Antibody variants against a RelE/ParE family toxin

The target was a type II toxin-antitoxin system RelE/ParE family toxin: MTYKVILSTEVSQAIDSIHGYITTVLLSPQSAKNTVARILDGLKSLETFPEAGFDADEKIGLKINSKYPTRGKIIGQYILLYFIDQAQKTVFLSHLFHTKSDYVTLLQSKNNKNSKSSF

The starting antibody Fv, with each chain numbered sequentially, was: VH: EVQLVQSGAEVKKPGESLKISCKGSGYTFTVGPIGWVRQMPGKGLEWMGDILLTFDVITYSEKFKVQVTISADKSISTAYLQWSSLKASDTAMYYCARRGLPQTFSSPNYVDYWGQGTLVTVSS VL: DIVMTQTPLSLSVTPGQPASISCRSSQSLYLILSGNLLHWYLQKPGQSPQLLIYKGSNRASGVPDRFSGSGSGTDFTLKISRVEAEDVGVYYCSQSAKKPRTFGQGTKVEIK

Here is the predicted structure of the unmutated complex.
């Protein structure tokens, strides 16, 4: 049984930004291609093993979604945050950050503007 | 097989509240986002915002962010667009639309479904 | 927000003749995973919009092959090789590359 994996606009843009940075700033187009391929492999594995990640709510100290636990998966130097709906057999890829970035602060800023104020 | 059916036309006065609905049918309907599009009389299409019903992930156009509320009830496959206080300038046709399948690894086809529209008339 | 600019805004065509509509975006619509996230819609008089072309060049199901899309990045074109009476309406380009989604102003196509 496989899950449908949905990439958010944020994740799609993050992958494009990772590729662009490695290609145009680091001048390493082969490394960009390899990095994107590794990320895609990690994302695709969630079709079969959606539960393979860890509980990210406790690690980041806040809830991104009020109804779904936040799962985390490390892929190379990146952390993927995602949600699972077991009934719909669906995974939603919410964010992709570099592991060394201050992604907790970034999430708190976005939560204040988008998710909390929209309700 | 997927259909979007919107609630009926509304005639309202300025200052009144309103909540219009977009009900979908089809099991996979809830995995794609539902968007709301405004078309003022004689004008083009404006994207207002969208909601992914399964996870309640909402995005607003900045123009509409403080003017409307988008919400959903996943249990009945319904998205909502809501005003707390209507203005005459809110007179328009409002469409809901299910965009093609979200970016996925296993969905080669892109399909798009639109509701029939809900005409909202706000006049004294 | 990404601004989408269509030209022309109005087009009057003799039946059987070609038509061409340009759409330009303020930012590239190309994403490495997705390709060009530019779509074309037709709104026939009195109807809801309907998808014609997705991701720059792919015809939606049931769309005649006289419709074609081309372009990449910021410049896109919709072509109708032979305009028919049923093609009358307003054509919109739309992007889904960056939130929020945005539409072009529309191009009204009429028959002379």
């Amino acid at each position: 049984m496989t899950y449908k994996v949905i990439l958010s606009t944020e994740v799609s843009q993050a992958i494009d930004s990772i590729h662009g940075y490695i290609t145009t700033v680091l001048l390493s187009p082969q490394s960009a291609k390899n990095t994107v391929a590794r990320i895609l492999d990690g994302l695709k594995s969630l079709e079969t093993f959606p539960e393979a990640g860890f509980d990210a709510d406790e690690k980041i100290g806040l809830k991104i979604n009020s109804k779904y636990p936040t799962r985390g998966k490390i892929i190379g130097q990146y952390i993927l945050l995602y949600f699972i709906d077991q009934a719909q057999k669906t995974v939603f890829l919410s964010h992709l950050f570099h592991t060394k970035s201050d992604y907790v602060t970034l999430l708190q800023s976005k939560n204040n503007k988008n998710s909390k104020s929209s309700f | 097989e997927v259909q979007l059916v919107q609630s009926g036309a509304e005639v309202k006065k300025p200052g009144e509240s309103l909540k219009i609905s977009c009900k979908g049918s089809g099991y996979t309907f809830t995995v794609g986002p539902i968007g709301w599009v405004r078309q003022m009389p004689g004008k083009g299409l404006e994207w207002m915002g969208d909601i992914l019903l399964t996870f309640d992930v909402i995005t607003y156009s900045e123009k509409f962010k403080v003017q409307v509320t988008i919400s959903a009830d996943k249990s009945i496959s319904t998205a909502y667009l809501q005003w707390s206080s209507l203005k005459a300038s809110d007179t328009a046709m409002y469409y809901c639309a299910r965009r093609g399948l979200p970016q996925t690894f296993s969905s080669p086809n892109y399909v798009d479904y639109w509701g029939q529209g809900t005409l909202v008339t706000v006049s004294s | 927000d990404i601004v989408m600019t269509q030209t022309p805004l109005s087009l009057s065509v003799t039946p059987g003749q070609p038509a061409s509509i340009s759409c330009r975006s303020s930012q590239s619509l190309y994403l490495i995973l997705s390709g060009n996230l530019l779509h074309w819609y037709l709104q026939k008089p009195g109807q809801s919009p309907q998808l014609l072309i997705y991701k720059g060049s792919n015809r939606a199901s049931g769309v005649p092959d006289r419709f074609s899309g081309s372009g990449s990045g910021t410049d896109f074109t919709l072509k109708i090789s032979r305009v028919e009476a049923e093609d009358v309406g307003v054509y919109y380009c739309s992007q889904s590359a960056k939130k929020p989604r945005t539409f072009g102003q529309g191009t009204k196509v009429e028959i002379k």

All structures and effects on binding described here came from a structure prediction model, so they are plausible guesses and not measurements.

The first variant carried light L31I, in CDR-L1, where the leucine rested against target D16 on a helix. It scored far below its parent, the starting design. The antibody could no longer be placed on the target with confidence, leaving no new contacts to inspect. Isoleucine branches closer to the backbone than leucine, which may have disturbed the shape of the loop.

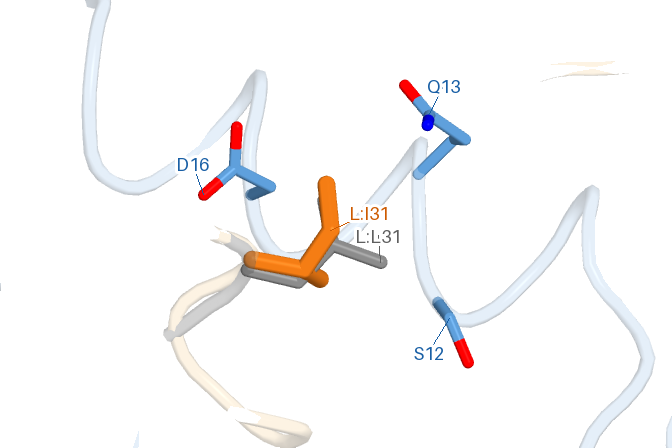
Light L31I laid onto the parent's pose near target S12, Q13 and D16, with the old side chain gray, the new one orange and target residues blue. The close-ups each come from a single predicted structure, whose polar contacts are dashed; the text goes by what most predictions agree on, which may be fewer bonds.

Heavy V31F/F105M changed two loops. V31 in CDR-H1 only grazed target K4, I6 and Q88, while F105 in CDR-H3 lay against target V5, L7, L43 and K44, between a strand and a helix. The pair was predicted to be harmless but offered no gain, and the parent stayed. Heavy F31 leaned on target K4. Heavy M105 kept the phenylalanine's partners, reached target E47 and made a backbone hydrogen bond with target V5, suggesting that a flexible hydrophobic chain could stand in for the ring.

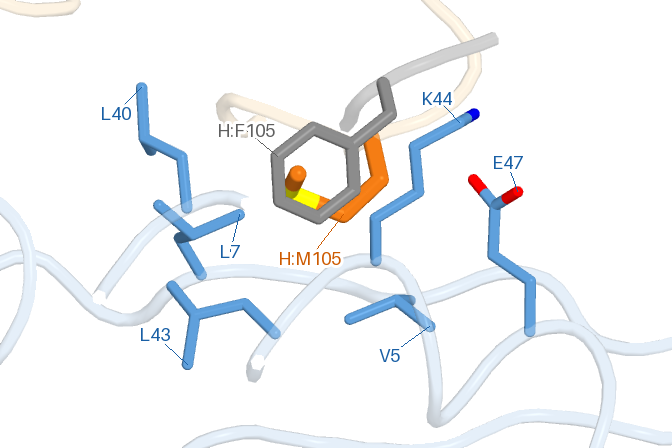
Heavy F105M among target V5, L7, L40, L43, K44 and E47.

Light I32K replaced a CDR-L1 residue that touched target H19 and hydrogen-bonded through its backbone to target D16. This was a far poorer predicted binder, with no reliable pose. A charged, flexible lysine was probably a poor substitute for compact hydrophobic packing on this helix.

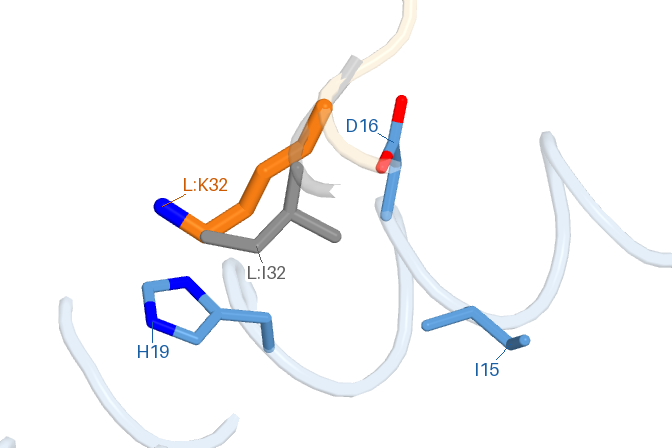
Light I32K beside target I15, D16 and H19.

Heavy T104S removed a methyl group from a CDR-H3 residue lying against target V5 and I6. It was predicted to stabilize the complex and became the parent. The serine hydrogen-bonded to target E47 and the backbone of target V5. The pose shifted, giving heavy F105 a backbone bond with target V5 and bringing light I32 against target I15, at the cost of some CDR-H2 packing and the backbone bond from heavy Q103 to target L7. The smaller side chain likely let the loop settle differently along the strand.

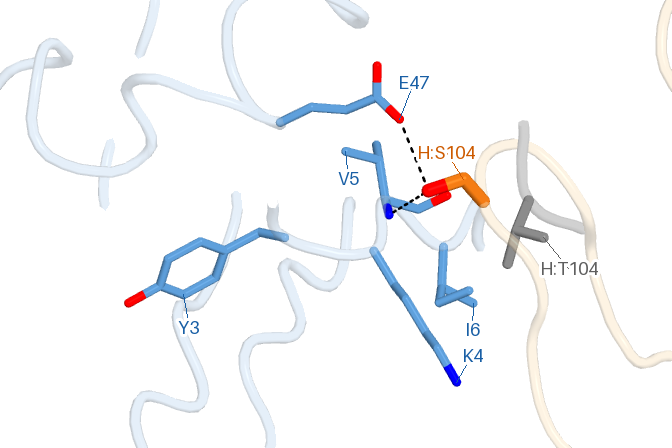
Heavy T104S with target Y3, K4, V5, I6 and E47.

Light I32K/A97Q was made next. In the new parent, I32 touched target I15, D16 and H19, and the backbone of A97 in CDR-L3 hydrogen-bonded to target Q13. The variant scored far below the parent and yielded no trustworthy pose. The lysine could have been enough to explain this, given its earlier result alone, so the glutamine's effect remained unknown.

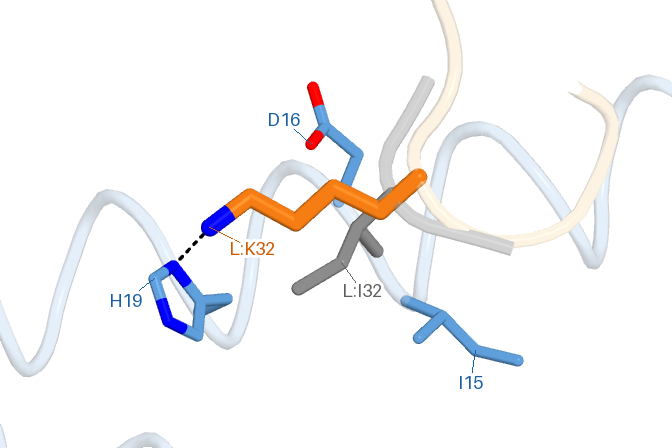
The light I32K mutation of this pair, near target I15, D16 and H19.

Light L33W enlarged a CDR-L1 leucine that nestled against target I15 and L40. The mutation was predicted to be very harmful, and no dependable binding geometry emerged. Tryptophan preserved the hydrophobic character, but its rigid double ring was probably too large for the space between these helical residues.

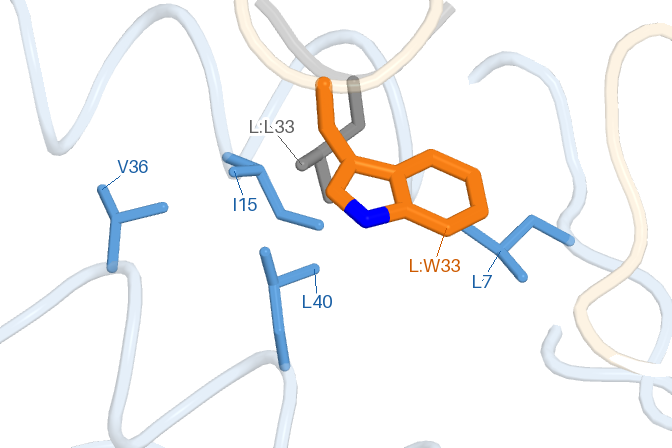
Light L33W with target L7, I15, V36 and L40.

Light I32Y put an aromatic ring in place of the isoleucine that met target I15, D16 and H19. The result was a poorer predicted binder. Tyrosine held on to target D16 and H19 and reached V36, but both it and light L33 lost target I15. Heavy F105 also gave up its backbone bond with target V5. Together with the lysine result, this suggested that the site suited a compact aliphatic side chain.

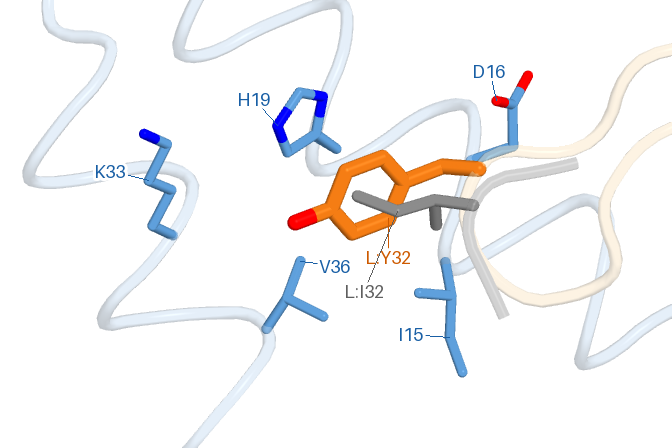
Light I32Y among target I15, D16, H19, K33 and V36.

Heavy F105R/S107F altered CDR-H3, where F105 contacted target V5, L43, K44 and E47, and S107 lightly brushed target L7, S8 and S12. The pair was predicted to destabilize the complex. The arginine made a backbone bond with target L7 but kept none of the ring's packing, while the new phenylalanine met target I6 and F92. Heavy S104 lost its bond to target V5, and light I32 lost packing on target I15 and D16. The two mutations may have pulled the loop out of position, though their effects could not be separated.

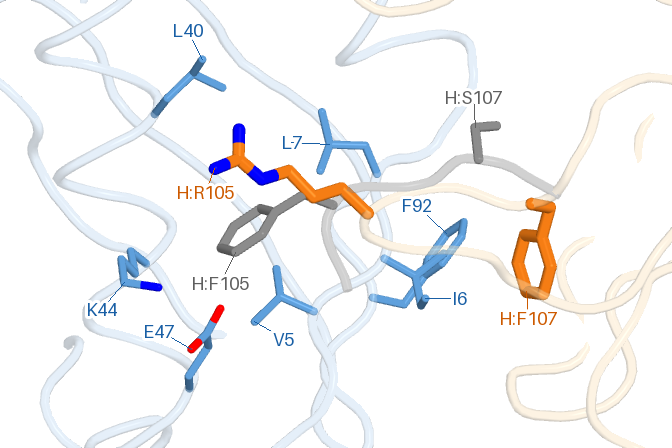
Heavy F105R/S107F with target V5, I6, L7, L40, K44, E47 and F92.

Heavy R99I/Q103S also fell in CDR-H3. R99 had no lasting contact with the target, and Q103 only skimmed target V5 and I6. The variant scored above the parent and replaced it. The isoleucine still made no steady contact, and the serine just grazed target K4 and V5, so the contacts did not explain the gain. An effect on the loop's own conformation was one possibility.

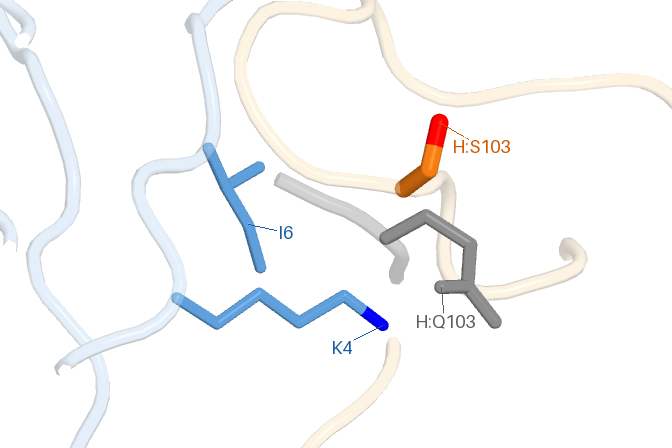
Heavy Q103S near target K4 and I6.

Heavy V57Q/S104Y changed a CDR-H2 valine in faint contact with target N65, along with the serine bonded to the backbone of target V5. This combination was predicted to be harmful. The glutamine gained a hydrogen bond to target N65, but the tyrosine lost the serine's bond and hardly reached target E47. Backbone bonds from heavy P102 and F105 to target K4 and V5 also disappeared. Bulk at heavy 104 was the likelier cause, consistent with serine having scored above threonine.

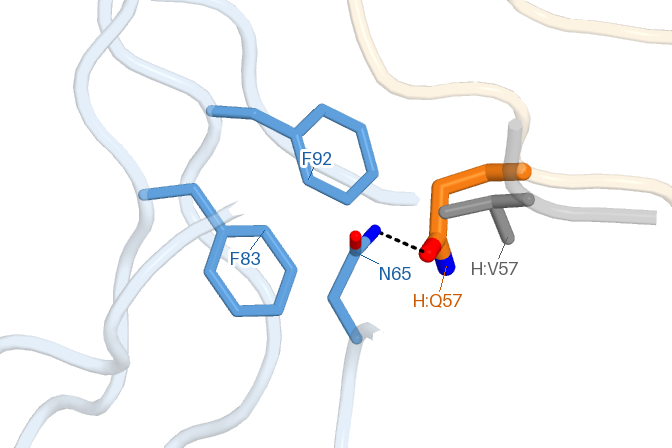
Heavy V57Q with target N65, F83 and F92.

Heavy L101K/S106D introduced two charges into CDR-H3. L101 had scarcely met target K4, and S106 shared a backbone hydrogen bond with target L7. The variant scored about level with the parent and was not kept. The lysine lay against target K4, I6 and T90 and hydrogen-bonded to T90, while the aspartate preserved the backbone bond. The cost of drawing charged groups out of water may have offset the added contacts.

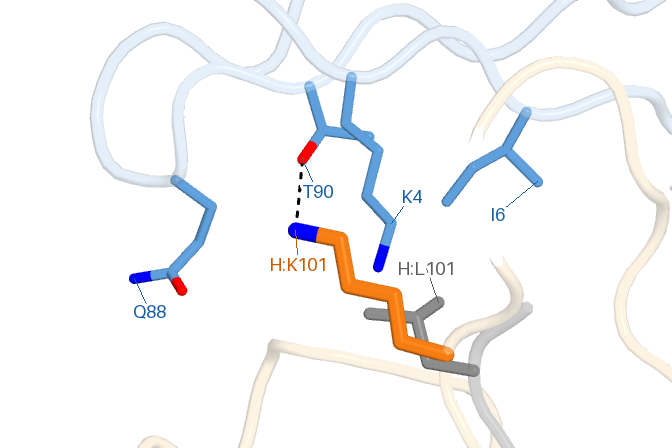
Heavy L101K among target K4, I6, Q88 and T90.

Light L33V shortened the leucine that, in this parent, sat against target I15. It was predicted to be harmless, with no advantage to carry forward. Valine touched target L7 and I15, and heavy S104 regained a hydrogen bond to target E47. Light 33 thus appeared to accept a smaller aliphatic residue much more readily than a large aromatic one.

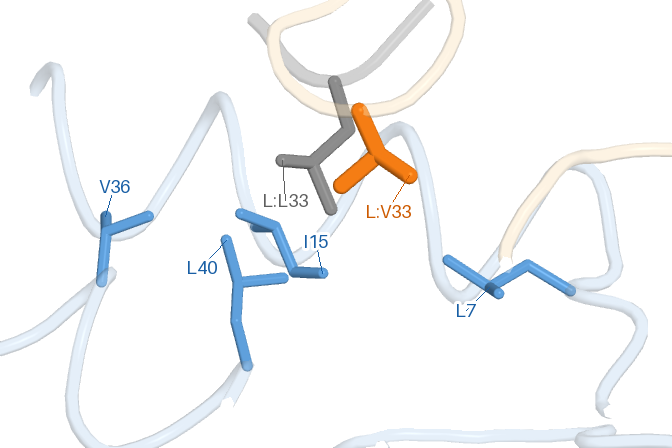
Light L33V with target L7, I15, V36 and L40.

Heavy F105R/S107T revisited two CDR-H3 positions. F105 now contacted target V5, L40, L43, K44 and E47, and S107 hydrogen-bonded to target S12. Predicted binding was essentially unchanged, and the parent stayed. The arginine lay along target V5, K44 and E47 and formed a salt bridge with E47, perhaps compensating for lost hydrophobic packing, while threonine kept the bond to target S12. This cast suspicion on the phenylalanine in heavy F105R/S107F, although the parents differed.

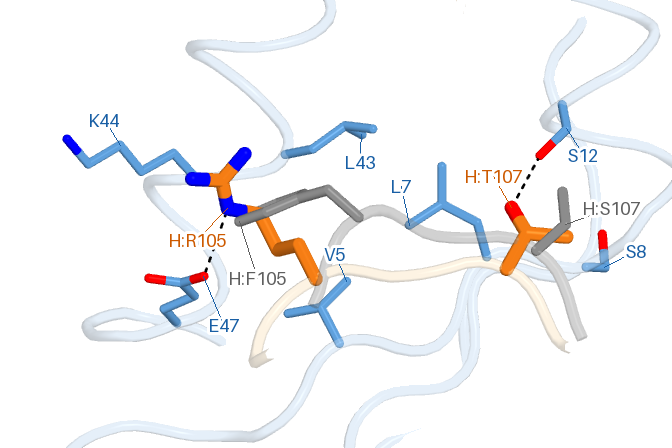
Heavy F105R/S107T with target V5, L7, S8, S12, L43, K44 and E47.

Heavy G100N/light K99N spanned both chains. The CDR-H3 glycine had no stable target contact, while the CDR-L3 lysine touched target T9 and formed a salt bridge with target E10. The variant was a better predicted binder and became the parent. Light N99 kept target T9 but lost the salt bridge, and heavy N100 made no steady contact. In CDR-H2, heavy T54 gained packing on target Q88, and heavy F55 on target T90 and V91. Meanwhile heavy V31, P102 and S104 lost interactions with target Q88, K4 and V5, respectively. A small resettling of the interface may have helped, but neither mutation could be credited alone.

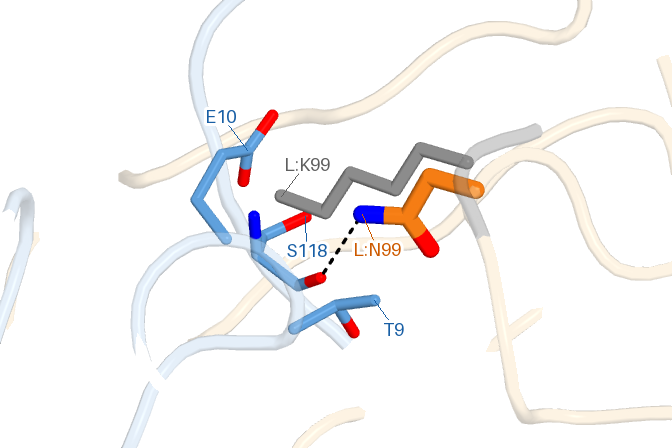
Light K99N near target T9, E10 and S118.

Heavy D56Y replaced a CDR-H2 aspartate that lay against target K67 and formed a salt bridge with it. The variant scored about the same as the parent and was set aside. Tyrosine still rested on target K67, so packing along the lysine's chain may have been worth about as much as the charge pair.

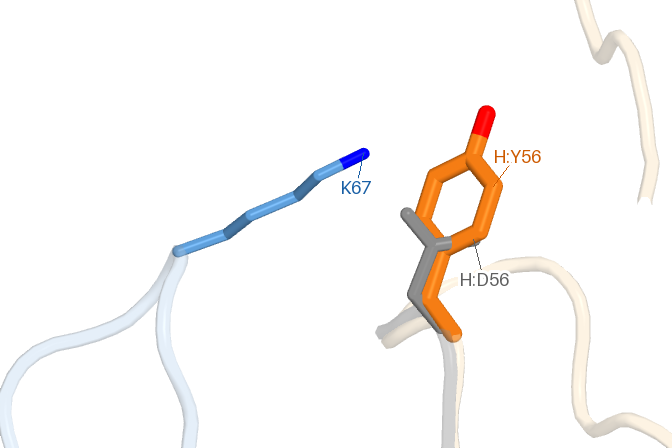
Heavy D56Y beside target K67.

The best design overall combined heavy R99I/G100N/Q103S/T104S with light K99N. It was a far better predicted binder than the starting design, and its interface was modelled with confidence.

Its sequence was: VH: EVQLVQSGAEVKKPGESLKISCKGSGYTFTVGPIGWVRQMPGKGLEWMGDILLTFDVITYSEKFKVQVTISADKSISTAYLQWSSLKASDTAMYYCARINLPSSFSSPNYVDYWGQGTLVTVSS VL: DIVMTQTPLSLSVTPGQPASISCRSSQSLYLILSGNLLHWYLQKPGQSPQLLIYKGSNRASGVPDRFSGSGSGTDFTLKISRVEAEDVGVYYCSQSAKNPRTFGQGTKVEIK

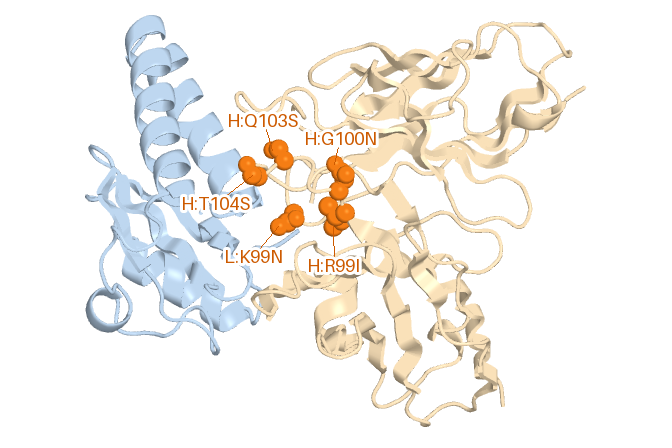
The final complex, with the target pale blue, the antibody pale orange and side chains that differ from the start as orange spheres.

Taken together, the predictions favored aliphatic CDR-L1 residues against the target surface formed by I15, D16, H19 and L40: leucine at light 31, isoleucine at light 32, and leucine or valine at light 33. This loop was the least forgiving. The substitutions to avoid were isoleucine at light 31, lysine or tyrosine at light 32, and tryptophan at light 33.

Along target V5 to L7, the predictions favored a CDR-H3 that paired with the strand's backbone. Serine suited heavy 104, and serine or threonine suited heavy 107, while variants that included an aromatic residue at either position scored lower. Heavy 105 called for a long or large side chain reaching toward target K44, with phenylalanine retained and methionine or arginine tolerated in particular pairs. Heavy F55 lay against target Y68, F83 and F92 and their neighbors and looked like a further anchor, although it was never varied. The salt bridges to target E10 and K67 appeared dispensable, and extra contacts alone did not ensure better predicted binding.